Designing a minibinder against a DUF2262 domain-containing protein

The target is a DUF2262 domain-containing protein from Cyanophyceae.

Target sequence: MWFWEKESVEYEVFKKYEPALLTIGVNFADAEVQDALEGCSLDLEDALRSAIEYALWLSEHEKEIFPNALLIRALQDNWKPKAWRDEYLEREMFSSPGQRWWNAAEKMWGRDVRNQLVVDVFFDGAGEFIKFSNGKEIRVKTAWVWGWERLLEYASPISVYR

Starting binder sequence: DILDYAPYILGFSFNVPDVEELEARVVEDDDRLELLVRYRGRRYRIEIVLVGDRIEVYIDGELVAERSVEEGIFSANNVNVAFRRYLKRKQ

In silico complex, binder last:
């Protein structure tokens, strides 16, 4: 549970950028990260955009990202983005484990089978999940570890005969 | 637990056309993720090992990077940087 009220401007802004920040490795359970977020109320969107923009620059220049420190500095120093574009959120380095799984499923099963077996890939606040058309769900992190043969069996239509 | 990091690493090879993931396995007893990747016709074995509160990256048996878990979740960017640094040293 976050210290922002649900449906507040700050909560809506945070949720827009949270997936990208999580994907580069920000640990939102870290107390210093939480303190920096709580202390940054008026310029939150600019700080989040700046952190992501800088992470992109670091990646493009083959430099290591230290994501907690990067985000904390952006929040504490009220960084401003230089040339923000919403398309940055769609860069491969910001693809979540769920997005990567969705794309991998197309390669492994083909688009038609993936679309028949998978109803949704979604984030519920505790993590990313896959919902299959047979009614079963699985955490994305578990799906990545199981391997594709086991996962296909799990996702296939349920036998109801004896 | 290395399973907390694996989802942020494993999708990397499927989404990067210059690097092809050939094999991947999680060795839970050793807190290790093992990748076999191909880049420009050559195979590389990448191991990401959790040792206490540190993450160590080995490429073909050589330690190439280490990082504290307190600095954030280890991710595909970290693997990519370590891999590219390793390749530069071998030129």
């Amino acid at each position: 549970m976050w210290f922002w009220e649900k449906e507040s401007v700050e909560y809506e802004v945070f949720k827009k950028y949270e997936p990208a920040l999580l994907t580069i490795g920000v640990n939102f359970a870290d107390a210093e990260v939480q303190d920096a977020l709580e202390g940054c109320s008026l310029d939150l969107e600019d700080a989040l955009r700046s952190a992501i923009e800088y992470a992109l620059w670091l990646s493009e220049h083959e430099k290591e990202i230290f994501p907690n420190a990067l985000l904390i500095r952006a929040l504490q120093d009220n960084w401003k983005p230089k040339a923000w574009r919403d398309e940055y959120l769609e860069r491969e380095m910001f693809s979540s484990p769920g997005q990567r799984w969705w794309n991998a499923a197309e390669k492994m099963w083909g688009r038609d089978v993936r679309n028949q077996l998978v109803v949704d890939v979604f984030f519920d606040g505790a993590g990313e999940f896959i919902k299959f058309s047979n009614g079963k769900e699985i955490r994305v992190k578990t799906a990545w570890v199981w391997g594709w043969e086991r996962l296909l069996e799990y996702a296939s239509p349920i036998s109801v005969y004896r | 637990d290395i399973l907390d990091y694996a989802p942020y690493i494993l999708g990397f090879s499927f989404n990067v056309p210059d690097v092809e993931e050939l094999e991947a396995r999680v060795v839970e007893d050793d807190d290790r993720l093992e990748l076999l990747v191909r880049y420009r016709g050559r195979r590389y074995r990448i191991e990401i090992v959790l040792v206490g509160d540190r993450i160590e990256v080995y490429i073909d048996g050589e330690l190439v990077a280490e990082r504290s878990v307190e600095e954030g979740i280890f991710s595909a960017n970290n693997v990519n940087v370590a891999f590219r640094r390793y390749l530069k040293r071998k030129q």

Every structure and effect described here is a computed prediction, and none rests on measured binding.

Problem. What does D4Q, in the binder's first helix, do to the starting design?

Solution. Predicted binding is essentially unchanged. Asp4 forms a salt bridge with target Lys141, whereas neutral Gln4 finds no lasting partner, and binder Tyr8 also loses its packing against target Thr23. The salt bridge therefore seems dispensable here. The starting design remains the parent sequence.

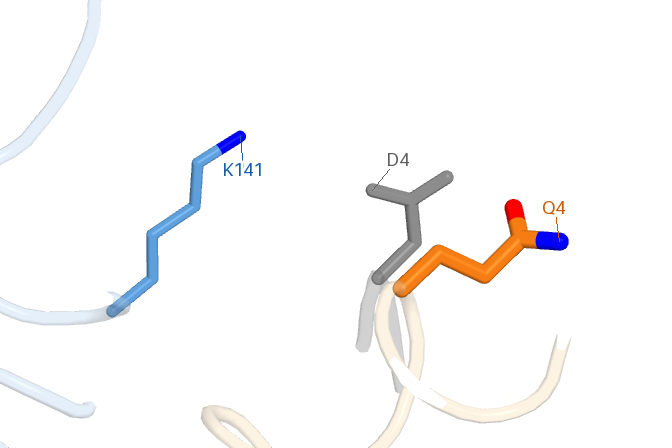
D4Q beside target Lys141, with the old side chain gray, the new one orange and the target blue. Here and below, any dashes link polar atoms that lie close in one sampled model; some don't hold up in repeat predictions, and the text doesn't count them.

Problem. How does G72F+N77Y, in a binder loop and the second helix, fare?

Solution. It comes out far behind in the prediction, with no reliable placement on the target. In the parent sequence, Gly72 grazes target Gly25, Asn27, Pro67 and Asn68, while Asn77 packs against target Ile65 and hydrogen-bonds to its backbone. A ring may not fit where glycine sits, but either mutation could be responsible. Neither is kept.

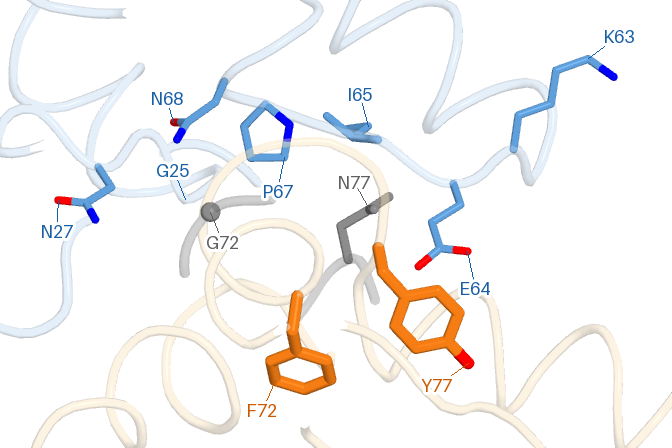
G72F+N77Y laid onto the parent's pose, near target Gly25, Asn27, Ile65 and Asn68.

Problem. What follows from P7R+A76P, one mutation in each helix?

Solution. The pair is predicted to impair binding and is dropped. Binder Pro7 rests against target Pro97 and Lys141, and Ala76 has no stable contact. The mutant's position is uncertain, but arginine might be repelled by Lys141, and a new proline might disturb the second helix.

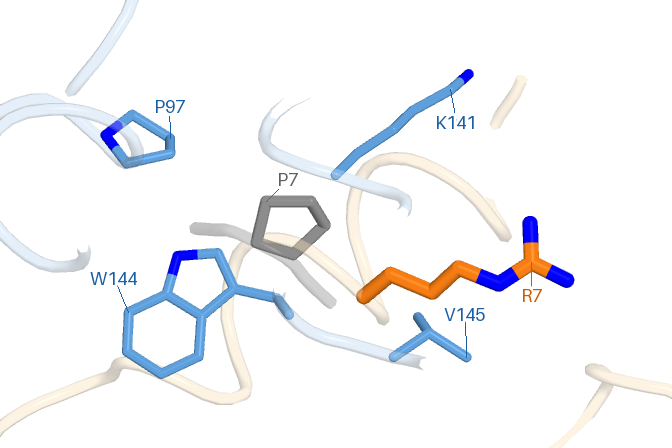
P7R laid onto the parent's pose, with target Pro97, Lys141, Trp144 and Val145.

Problem. How do the helix mutations Y8E+L10F+R85P compare with the parent sequence?

Solution. They fall far behind in the prediction and are discarded. Binder Tyr8 packs against target Leu22, Thr23 and Pro97, with a backbone hydrogen bond to Arg100. Leu10 leans on target Trp144, and Arg85 pairs with target Glu64. No dependable complex emerges, so the loss of an aromatic ring, added bulk and a helix-breaking proline all remain suspects.

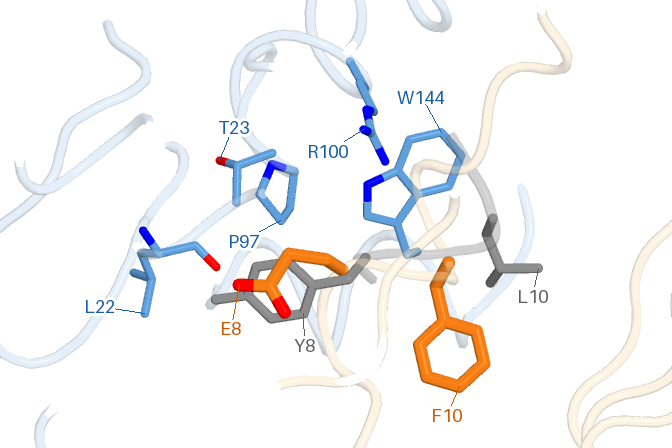
Y8E and L10F laid onto the parent's pose, with target Leu22, Thr23, Pro97, Arg100 and Trp144.

Problem. What about R67A+S75I+R85M, spread over a strand, a loop and the second helix?

Solution. A large impairment of binding is predicted, so the parent sequence stays. Binder Arg67 lightly touches target Glu64, Ile65 and Pro67, and Ser75 brushes target Thr23 and Ile24. Methionine cannot replace Arg85's salt bridge. Removing two positive charges near target Glu64 may matter, though the mutant cannot be placed with confidence.

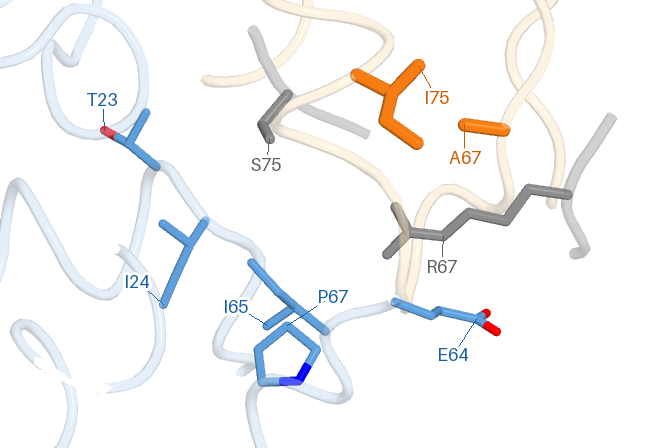
R67A and S75I with target Thr23, Ile24, Glu64, Ile65 and Pro67.

Problem. What happens with A24V+A82L, in the first strand and second helix?

Solution. This mutant comes out ahead in the prediction and becomes the parent sequence. Neither alanine has a steady target contact, nor does Val24, but Leu82 reaches target Glu64. Binder Arg67 gains a salt bridge to that glutamate, Asn78 packs against it, and Val81 meets target Glu62. The larger side chains may settle the binder against this acidic loop, although their contributions cannot be separated.

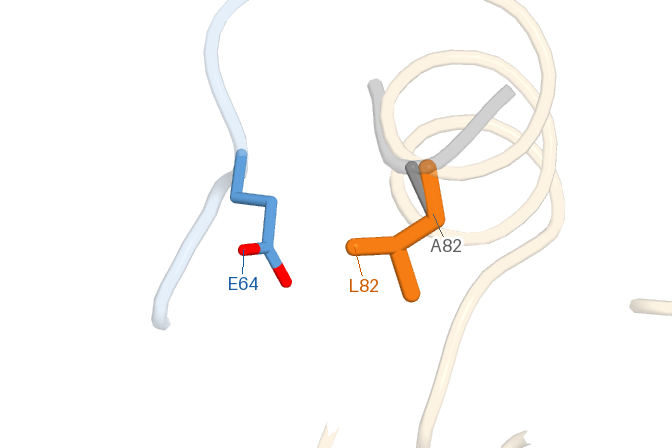
A82L beside target Glu64.

Problem. What is the effect of G11S+I73E+N80R, in the first helix, a loop and the second helix?

Solution. The trio is predicted to improve binding, and all three carry forward. Gly11 only skims target Arg100 and Trp144, whereas Ser11 packs against Arg100 and hydrogen-bonds to it. Arg80 adds a hydrogen bond to target Ser59 where Asn80 had no partner. Glu73 gives up Ile73's packing and backbone bond with target Gly25, merely brushing Ile65, Phe66 and Pro67.

Elsewhere, binder Leu3, Pro7 and Glu70 gain contacts with target Lys141, Trp144 and Asn27 respectively, while Glu71 and Asn77 each lose a hydrogen bond. The new contacts plausibly outweigh the losses.

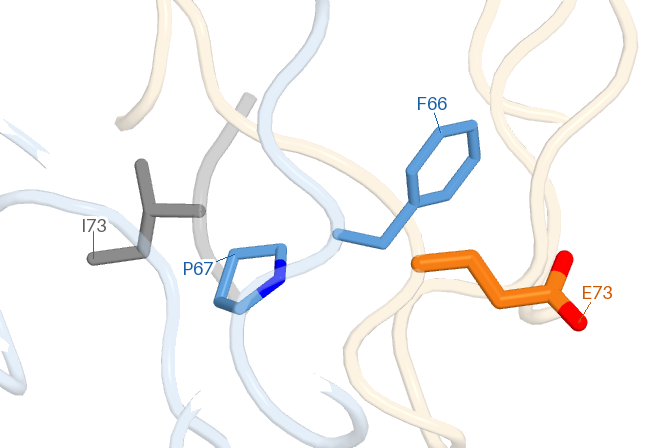
I73E near target Phe66 and Pro67, with the old binder laid onto the new pose.

Problem. Where does L82R+R84Q, both in the second helix, leave the design?

Solution. It lands far behind in the prediction and is set aside. Binder Leu82 now touches target Glu64 only lightly, while Arg84 packs against target Glu62 and forms a salt bridge with it. The mutant has no trustworthy docking position. A new arginine nearby may be no substitute for one already paired.

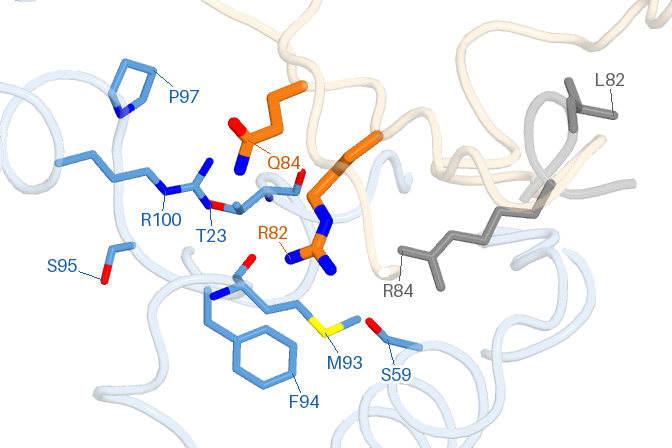
L82R+R84Q laid onto the parent's pose, with target residues including Ser59, Met93 and Arg100.

Problem. What does F12L do in the first helix?

Solution. This single mutation is predicted to impair binding severely and is not kept. Phe12 packs against target Thr23, Met93 and Arg100, but Leu12 meets Trp144 instead as the binder shifts. New contacts form with target Gly25 and Ile65, while binder Pro7 loses target Pro97 and Trp144, and Glu70 loses target Asn27. Hydrophobicity alone is apparently insufficient here.

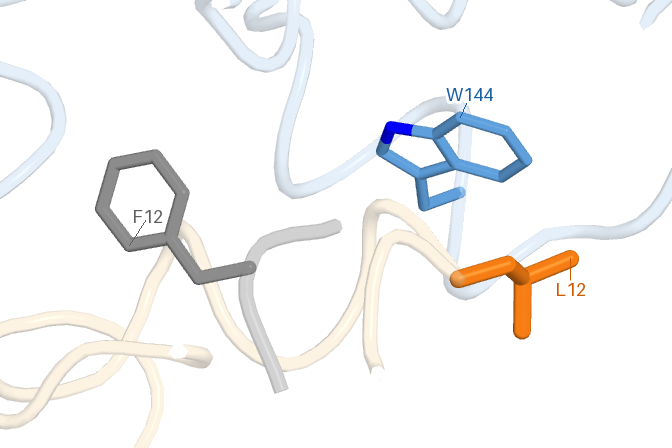
F12L near target Trp144, with the old binder laid onto the new pose.

Problem. And what does F12Y do at the same position?

Solution. It too comes out far behind in the prediction, so Phe12 stays. Tyr12 holds no steady target contact, and the binder shifts again. Binder Asp4 swaps target Lys141 for Arg139, and Pro7 leaves target Pro97. Together, the two mutants suggest a site that suits a flat, nonpolar ring and poorly accommodates an added hydroxyl.

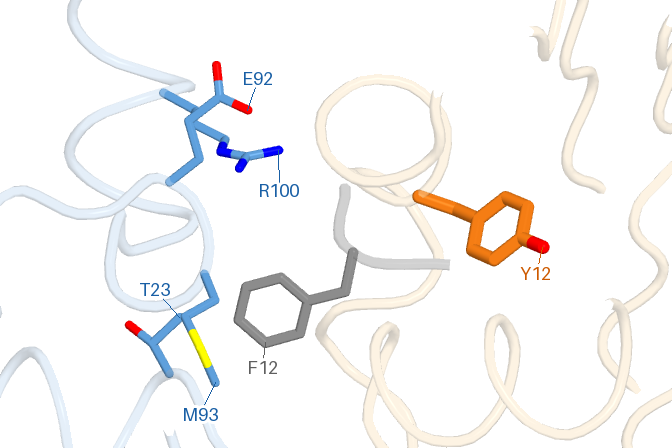
F12Y with target Thr23, Glu92, Met93 and Arg100.

Problem. How does F14M+N77F, one mutation per helix, perform?

Solution. Improved binding is predicted, making this the new parent sequence. Phe14 has no stable contact at this stage, whereas flexible Met14 fits against target Ala104, Met108 and Trp144. Position 77 trades a hydrogen bond with target Ser59 for packing on Ile65. Binder Tyr8 also gains packing on target Arg100, and Val24 on target Val145. Better nonpolar coverage is a likely explanation, though neither mutation is tested alone.

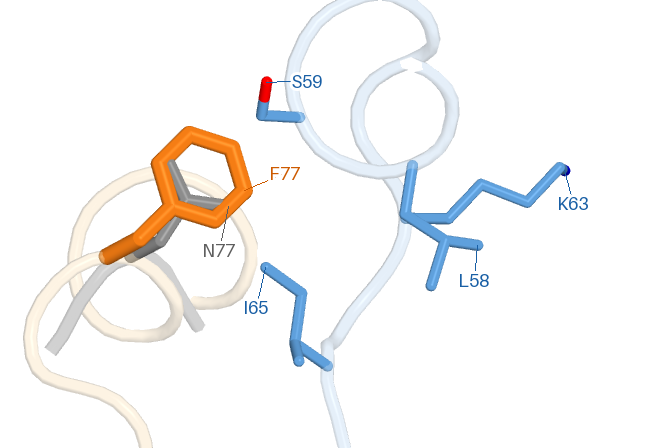
N77F with target Leu58, Ser59, Lys63 and Ile65.

Problem. What comes of S11D+E70A+F74L, in the first helix and a loop?

Solution. The prediction puts it far behind, and it is dropped. Binder Ser11 hydrogen-bonds to target Arg100 and packs against Arg100 and Trp144. Glu70 makes a backbone hydrogen bond with target Asn27, and Phe74 grazes target Ile24, Gly25 and Pro67. Aspartate might attract Arg100 yet sit badly against Trp144, but without a credible complex the cause stays open.

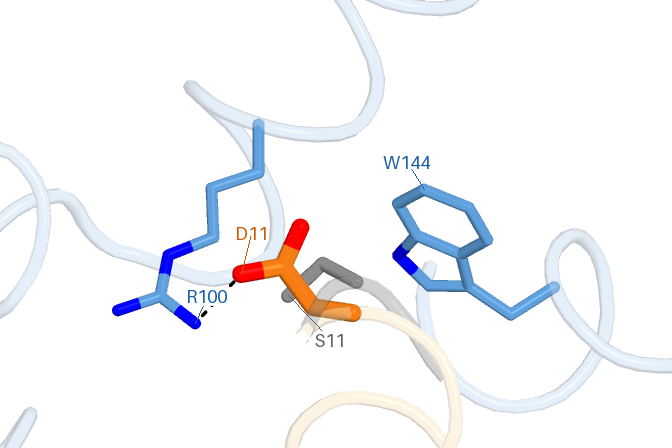
S11D with target Arg100 and Trp144.

Problem. How does G72V+K88R, in a loop and the second helix, turn out?

Solution. It is predicted to impair binding greatly, giving no convincing pose, and the parent sequence stands. Binder Gly72 now makes a backbone-to-backbone hydrogen bond with target Asn68, while Lys88 has no lasting contact. Both mutants that replace Gly72 fare poorly, hinting that this loop needs glycine's size or flexibility, although each carries another mutation.

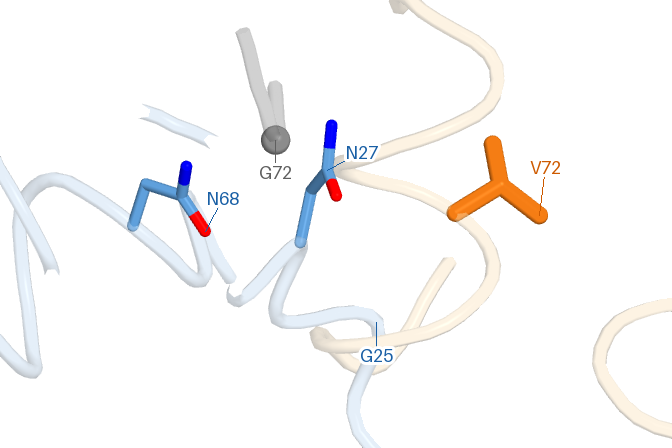
G72V laid onto the parent's pose, with target Gly25, Asn27 and Asn68.

Problem. What is the result of L33S+F77Y, in the second strand and second helix?

Solution. The mutant comes out behind in the prediction and is not adopted. Ser33 loses Leu33's slight touch on target Val145, and Tyr77 loses Phe77's packing on target Ile65. Binder Tyr8 and Ser11 also lose interactions with target Arg100, as does Leu10 with target Trp144. The hydroxyl at 77 may be unwelcome, or serine may loosen the binder's fold.

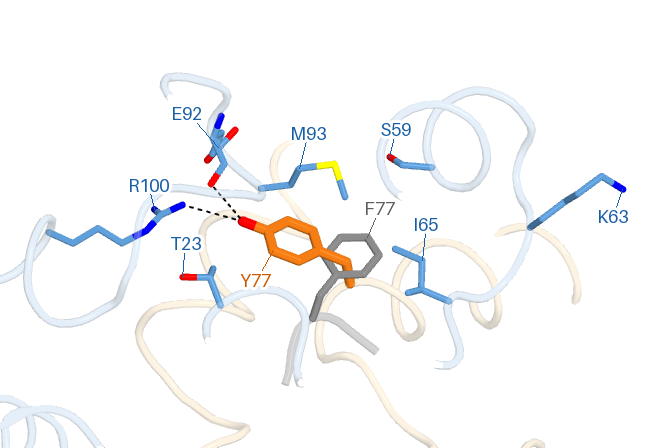
F77Y with target residues including Ser59, Ile65 and Met93.

Problem. What does S13I do in the first helix?

Solution. It is predicted to improve binding and is kept. Neither serine nor isoleucine steadily contacts the target. Neighboring Phe12 gains packing on target Arg100, while binder Leu3 loses target Lys141. These contacts do not clearly explain the gain, which may be indirect.

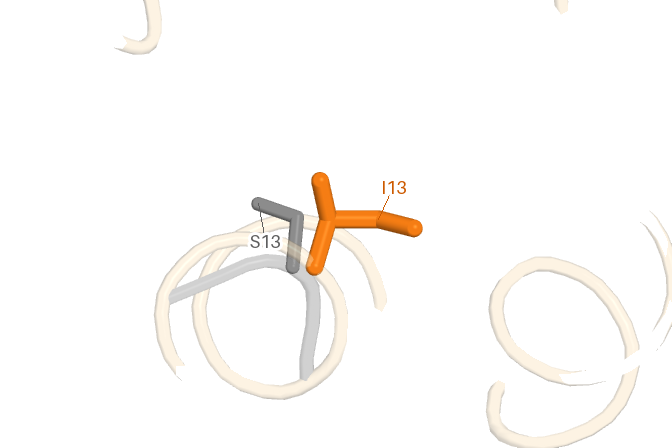
S13I, with no target residue close enough to be drawn.

The best design overall carries G11S+S13I+F14M+A24V+I73E+N77F+N80R+A82L. It comes out far ahead of the start in the prediction, with a confidently modelled interface.

Final binder sequence: DILDYAPYILSFIMNVPDVEELEVRVVEDDDRLELLVRYRGRRYRIEIVLVGDRIEVYIDGELVAERSVEEGEFSAFNVRVLFRRYLKRKQ

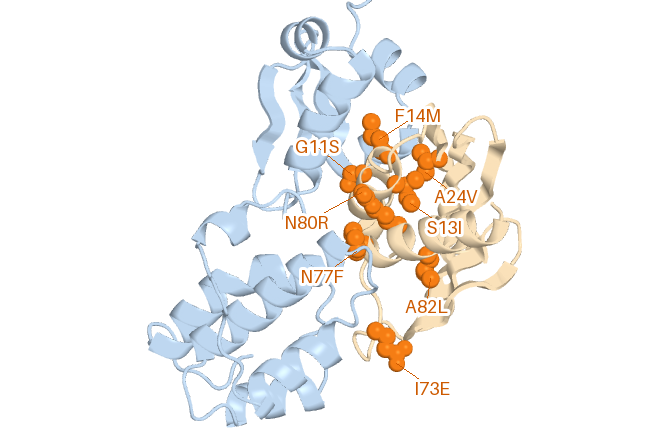
The final complex, with the target pale blue, the binder pale orange and side chains that differ from the start as orange spheres.

The predictions favor a largely nonpolar first helix. Binder Pro7, Tyr8, Leu10 and Met14 cover target Pro97, Ala104, Met108 and Trp144, while small, polar Ser11 hydrogen-bonds to target Arg100. The clearest single-mutation evidence supports phenylalanine at 12, against target Met93 and Arg100, and isoleucine over serine at 13. Binder Leu3, Val24 and Val26 surround target Val145, while Asp4's charge appears optional.

At the target's acidic loop, the models favor arginines at binder positions 67, 84 and 85 opposite Glu62 and Glu64, with Val81 and Leu82 packing alongside. Binder Phe77 ends up against target Ser59 and Met93, and Asn78 and Gly72 make hydrogen bonds to the target backbone.

The predictions argue against leucine or tyrosine at 12. Less certainly, since these mutations come in combinations, they discourage replacing Gly72, putting tyrosine at 77, adding prolines to the second helix or removing the arginines that face the acidic loop.